Designing a minibinder against a bacterial NIPSNAP domain-containing protein

The target is a bacterial NIPSNAP domain-containing protein: MKELGGHQHLGEIYEMRTYTYEPGAMPELLKRWADSLPDREKFSPLAAGMYTELGNLNKWMHIWPYKDLNHRAEVRAESSKLPNWPSGAPGRISQENKIMIPASCSPMH

Our starting binder has 94 residues: PIVVVVIARRGGILVTVTVIVDPENGLIIIDVRSNRPFDLDVKLNRRPLRLEIRIDISFPDGDGTITYEVVVVINFNIDENSAEVDVEESFSHS

Backbone model:
Amino acid sequence: MKELGGHQHLGEIYEMRTYTYEPGAMPELLKRWADSLPDREKFSPLAAGMYTELGNLNKWMHIWPYKDLNHRAEVRAESSKLPNWPSGAPGRISQENKIMIPASCSPMH
Amino acid sequence: PIVVVVIARRGGILVTVTVIVDPENGLIIIDVRSNRPFDLDVKLNRRPLRLEIRIDISFPDGDGTITYEVVVVINFNIDENSAEVDVEESFSHS
């Protein structure tokens, strides 16, 4: 964890990916992600990964910083060649991708 | 800010694209949602400001495959606070 109040330079844009999975999918999903993530992070880092336990259950959300959209395209093209990425966990139902450019006043920019 | 919402629907598949451009704050927000998993490609050209958003959905259906592609091209005119939107769809069951 970076020092509190410190400036974070993780990237110029952030993509939040949210997937809804069938009930009971989280244990296998999280295991596969843990196994696969180190190889994926050789191309670009994960900023955050979170799942729901209350409310709208069975959601998996993760945030990826990129330098720009061209960098995103390059990283995704290269990482798609990995044998273990994406995780391949079964039960994926629906998806939301949100791409954002952080404000200049944001500590995460 | 300029807000663009595109809703594409075919064969029980729903794709919603929402784009917000706030030039005062240097913000671009792109939200893509579907009731199906998808692959998302985004290309941004800054001068002139243009977004191309390609959504690809593919899944097995019986012995074949359903494929649905949605391409949204948005040309922004910041001075006019406006956008021109073109949507192309391709749907096949092969």

The site has two parts. One is a target strand running from Ile93 to Ile99, flanked by loop residues Arg92 and Ile101, with Glu15 on another strand. The other is a helical face bearing Leu69, Asn70, Arg72, Ala73 and Arg76. The binder's third strand pairs with the target strand through backbone hydrogen bonds, while its fourth lies along the helix. Every structure and binding outcome here is a computational estimate, and none has been measured.

Round 1. We begin with Ile29Gln/Leu44Ser, which is expected to enhance affinity and becomes the best design so far. On the binder's third strand, residue 29 shifts its contact from target Met100 to Ile101. On the fourth, the smaller Ser44 still meets target Leu69. Binder Leu40 and Asp41 also gain a backbone hydrogen bond and a salt bridge, respectively, to target Arg76. That grip on the helix may explain the gain, but we cannot credit either swap alone.

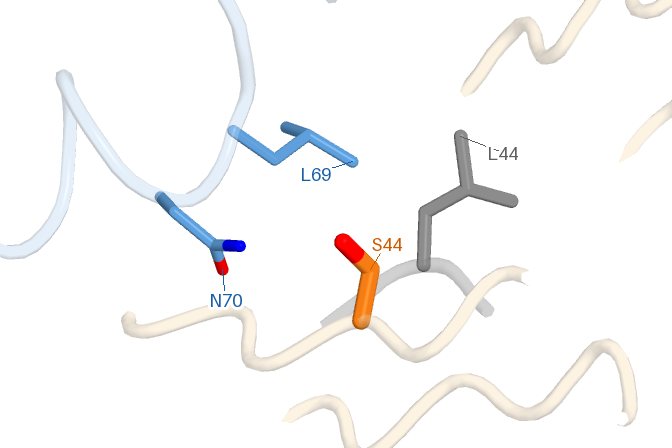
Leu44Ser beside target Leu69 and Asn70, with the old side chain gray, the new one orange and target residues blue. In every panel, a dashed line is a polar contact in that particular model; only those that persist from model to model count as bonds in the text.

Round 2. Leu27Ile/Gln29Ile is predicted to be damaging, so we drop it. Both original residues rest against target Ile101. Ile27 now only grazes it, and Ile29 only brushes Lys98 through Met100. Isoleucine branches close to the backbone, which may shorten its useful reach here.

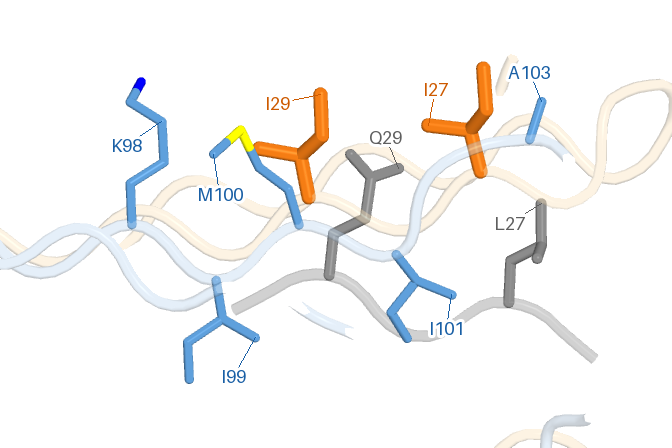
Leu27Ile and Gln29Ile near target Lys98, Ile99, Met100 and Ile101.

Round 3. With Val32Tyr/Phe38Tyr, we expect a large drop in affinity. Binder Tyr32 keeps its backbone pairing with target Asn97 and adds side-chain contact, while Tyr38, in the loop between the strands, adds hydrogen bonds to that same asparagine. Yet binder Leu40 and Asp41 lose their bonds to Arg76. Crowding around Asn97 may shift the binder against the helix. We keep neither swap.

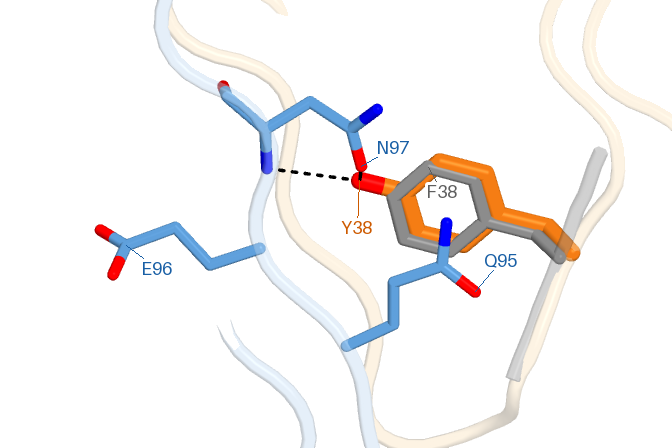
Phe38Tyr with target Gln95, Glu96 and Asn97.

Round 4. Ile30Met is predicted to be advantageous, and we carry it forward. Like isoleucine, this third-strand methionine pairs its backbone with target Ile99 and leans on its side chain. The new contact is elsewhere, between binder Leu40 and target Arg72. A flexible, unbranched hydrophobic chain perhaps lets the surfaces settle together more closely.

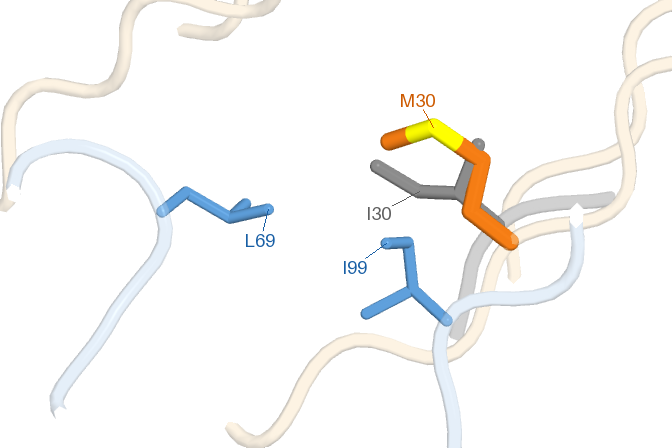
Ile30Met with target Leu69 and Ile99.

Round 5. Next comes Ile28Tyr/Leu51Ile, expected to reduce affinity and therefore set aside. Binder Ile28 lightly touches target Leu69, Ile99 and Ile101, whereas tyrosine concentrates on Leu69. On the fifth strand, residue 51 loses its faint contact with Leu69. One firmer contact may not replace several light ones, though the cause is uncertain.

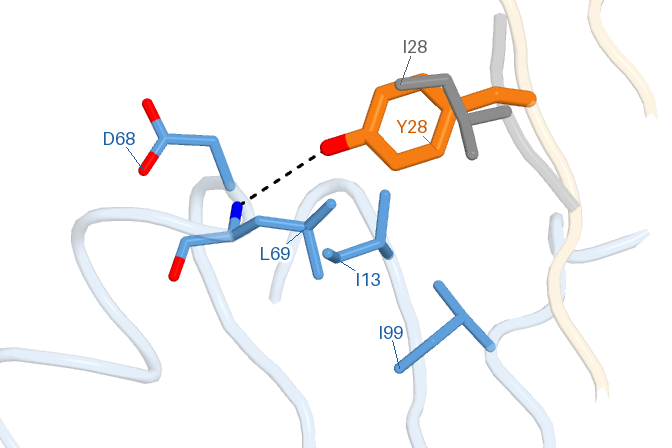
Ile28Tyr among target Ile13, Asp68, Leu69 and Ile99.

Round 6. Ser44Leu/Ser92His is predicted to be tolerated, with no clear gain, so the best design so far stands. Either side chain at binder position 44 meets target Leu69, and the backbone hydrogen bond to Asn70 persists. Binder position 92 has no lasting target contact before or after. This suggests that serine itself is not essential at 44.

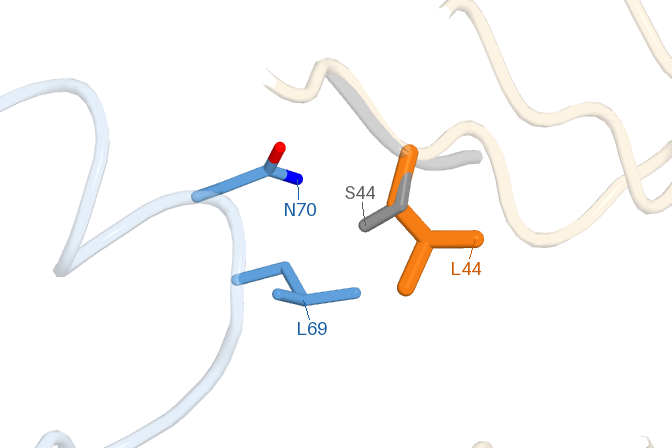
Ser44Leu beside target Leu69 and Asn70.

Round 7. For Leu27Phe/Leu40Ser, the prediction is reduced affinity, and we pass on it. Binder Phe27 still lies against target Ile101. Ser40 keeps the backbone bonds to Arg72 and Arg76, but trades leucine's packing against Arg72 and Asn97 for hydrogen bonds. These polar residues also offer surfaces to pack against, and losing that fit is a plausible cost, although Phe27 may contribute.

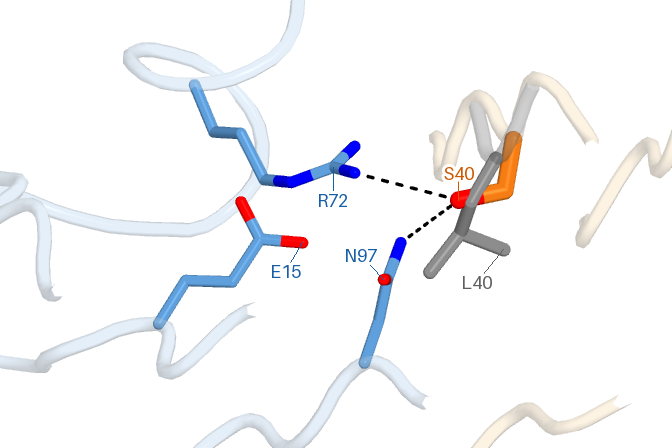
Leu40Ser with target Glu15, Arg72 and Asn97.

Round 8. Met30Trp is predicted to be severely damaging and is discarded. The large ring keeps the Ile99 contacts and also reaches target Glu15, Leu69, Asn97 and Lys98. Meanwhile, the binder's fourth strand loses Leu40's packing with Arg72, Asp41's salt bridge to Arg76 and Val42's contact with Leu69. Tryptophan seems to act as a wedge, prying that strand from the helix.

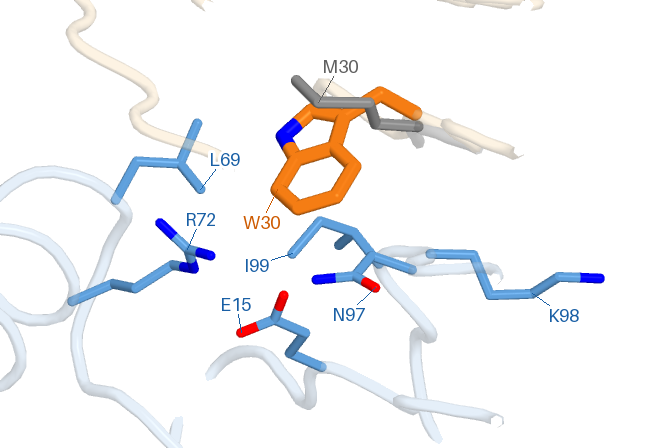
Met30Trp among target Glu15, Leu69, Arg72, Asn97, Lys98 and Ile99.

Round 9. Lys43Asp is expected to leave affinity about the same, and we retain lysine. This fourth-strand residue only skims target Asn70, and aspartate adds just a light touch of Ala73. Neither forms a salt bridge with the target, which may be why reversing the charge matters so little.

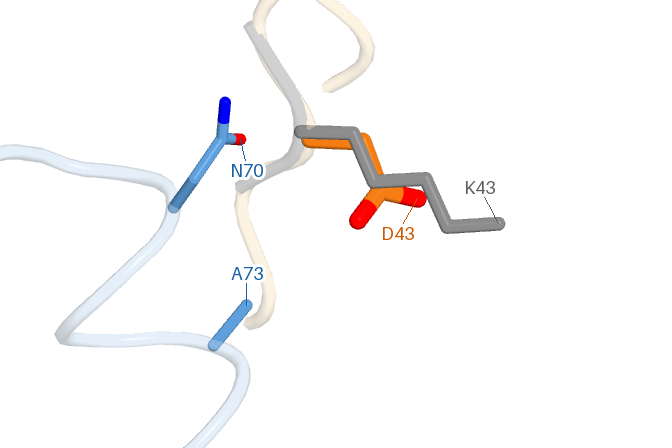
Lys43Asp near target Asn70 and Ala73.

Round 10. Leu40Tyr is expected to reduce affinity, so leucine stays. The tyrosine still nestles against target Arg72 and Asn97 and gains a hydrogen bond to Glu15, but the backbone bond to Arg76 disappears. Accommodating the longer ring may pull the binder's backbone out of position.

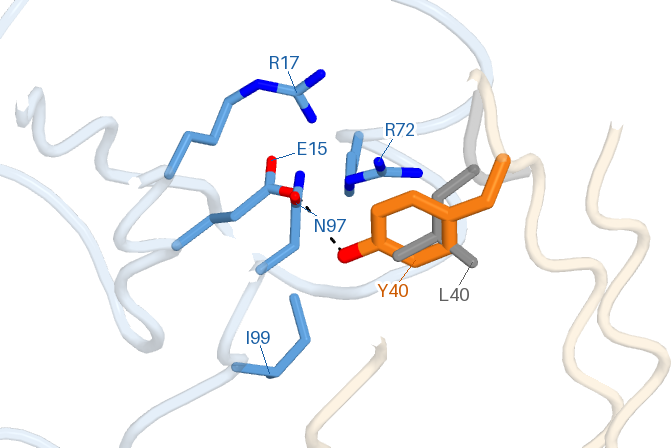
Leu40Tyr with target Glu15, Arg72, Asn97 and Ile99.

Round 11. Arg33Lys/Leu40Arg is predicted to be highly damaging, and we reject it. No reliable bound arrangement emerges, so we cannot read new contacts. Beforehand, binder Arg33 forms a salt bridge with target Glu96, and Leu40 sits by Arg72 and Arg76. A positive charge beside those arginines could be repelled, but this round cannot separate the swaps.

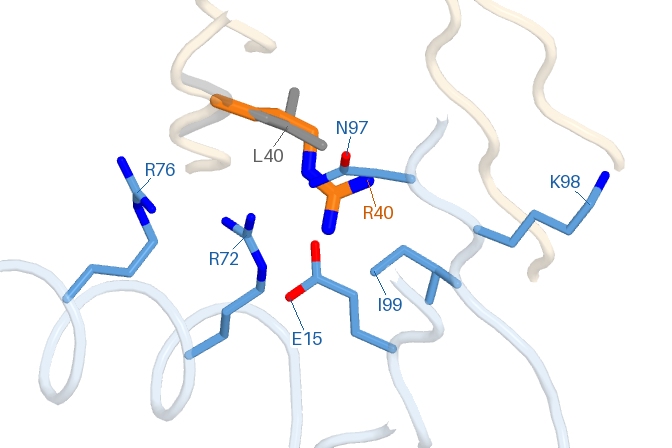
Leu40Arg, with the variant laid onto the earlier design's pose, near target Glu15, Arg72, Arg76 and Asn97.

Round 12. Ser34His/Arg36Phe is expected to reduce affinity sharply and is also dropped. Again the binder's placement is too uncertain to interpret. Originally, binder Ser34 pairs its backbone with target Gln95, and loop residue Arg36 brushes Ile93 through Gln95. Two rings might disturb this end of the strand pairing, but that is conjecture.

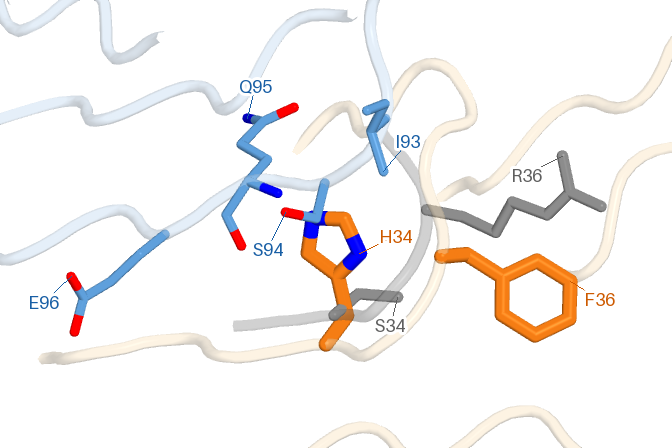
Ser34His and Arg36Phe, with the variant laid onto the earlier design's pose, beside target Ile93, Ser94, Gln95 and Glu96.

Round 13. On its own, Arg33Lys is predicted to be tolerated, without displacing the best design so far. Binder Lys33 still touches target Glu96 but loses the salt bridge, along with the unfavorable closeness to Lys98. Those effects may cancel. The result points to Leu40Arg as the likelier culprit in round 11.

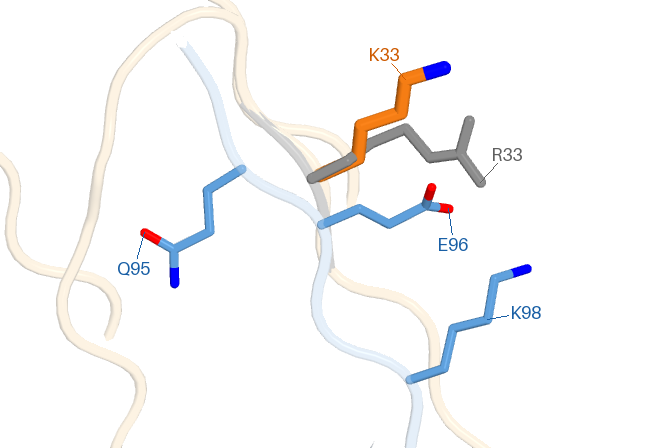
Arg33Lys with target Gln95, Glu96 and Lys98.

Round 14. Phe38Tyr/Leu40Ile is predicted to be damaging, and neither swap is kept. Binder Tyr38 again adds hydrogen bonds to target Asn97. Ile40 holds only the backbone bond to Arg72, giving up leucine's packing and its bond to Arg76, and Asp41's salt bridge goes too. Leucine's shape may matter, although the Arg76 bonds also vanish in round 3, which shares Tyr38.

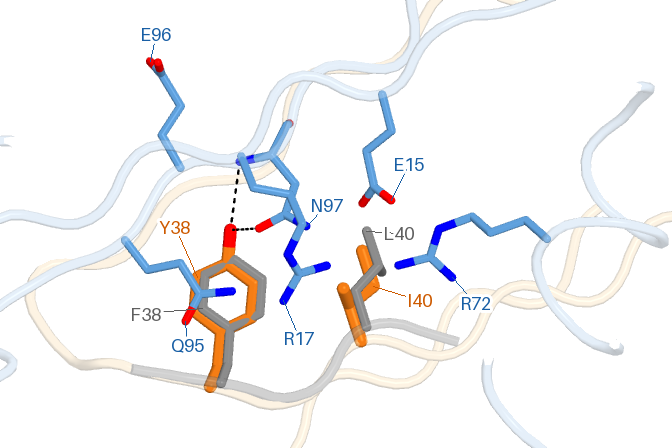
Phe38Tyr and Leu40Ile with target Glu15, Arg72, Gln95 and Asn97.

Round 15. We expect little change in affinity from Val32Ile/Ser44Gln, and do not adopt it. Binder Ile32 preserves the backbone pairing with target Asn97, and Gln44 preserves the contacts with Leu69 and Asn70. A salt bridge appears between binder Arg46 and target Asp68, with no evident net benefit.

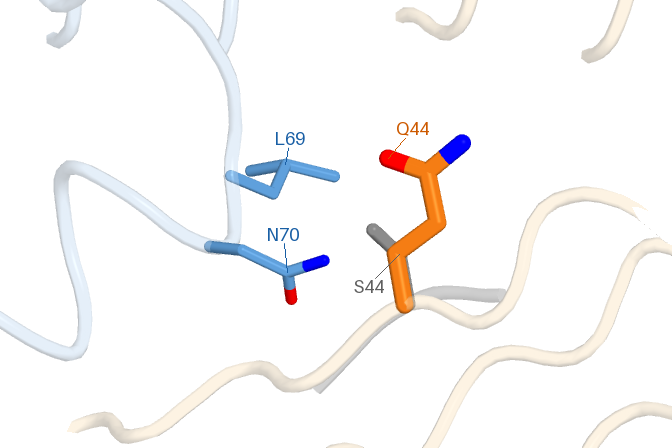
Ser44Gln beside target Leu69 and Asn70.

Round 16. Met30Trp/Asp41Gln is expected to reduce affinity greatly. Tryptophan again spreads across the target's strands and helix, while binder Leu40 and Val42 lose helix contacts. Neutral Gln41 gives up the Arg76 salt bridge and merely grazes Arg72. Since tryptophan alone already breaks that bridge, we cannot tell what Gln41 costs.

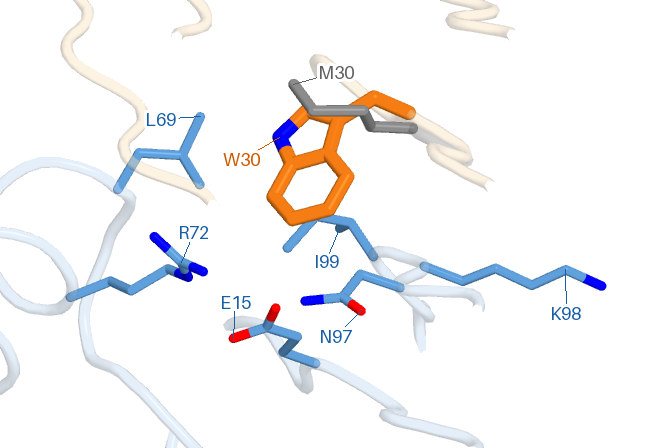
Met30Trp among target Glu15, Leu69, Arg72, Asn97, Lys98 and Ile99.

The best design overall comes from round 4 and carries Ile29Gln/Ile30Met/Leu44Ser. It has a confidently modelled interface and is predicted to bind far better than the start: PIVVVVIARRGGILVTVTVIVDPENGLIQMDVRSNRPFDLDVKSNRRPLRLEIRIDISFPDGDGTITYEVVVVINFNIDENSAEVDVEESFSHS

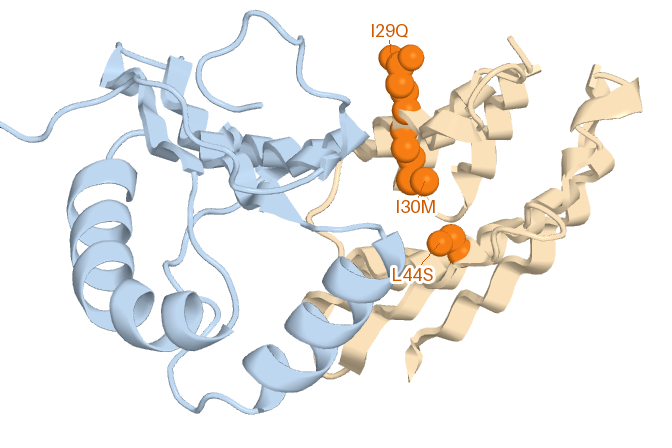
The final complex, with the target pale blue, the binder pale orange and side chains that differ from the start as orange spheres.

So what does this target want? The predictions favor a binder that holds its strand and helix together. Along the strand, binder Met30, Val32 and Ser34 pair with target Ile99, Asn97 and Gln95. Position 30 favors flexible methionine over isoleucine, and 32 accepts valine or isoleucine. Leu27 and Gln29 cover target Ile101, Asp31 forms a salt bridge with Lys98, and Phe38 rests against Gln95 and Asn97.

Along the helix, the predictions favor leucine at binder position 40, fitted between target Arg72 and Asn97, with acidic Asp39 and Asp41 facing Arg76 and hydrophobic Val42 against Leu69. Positions 43 and 44 appear permissive, and 33 takes either arginine or lysine.

They argue against tryptophan at 30 and tyrosine at 40. From paired swaps, they also caution against serine, isoleucine or arginine at 40, and rings at 28, 32, 34 or 36, or a hydroxyl added to Phe38. Above all, they disfavor extra local contacts that come at the expense of the hold on target Arg72 and Arg76.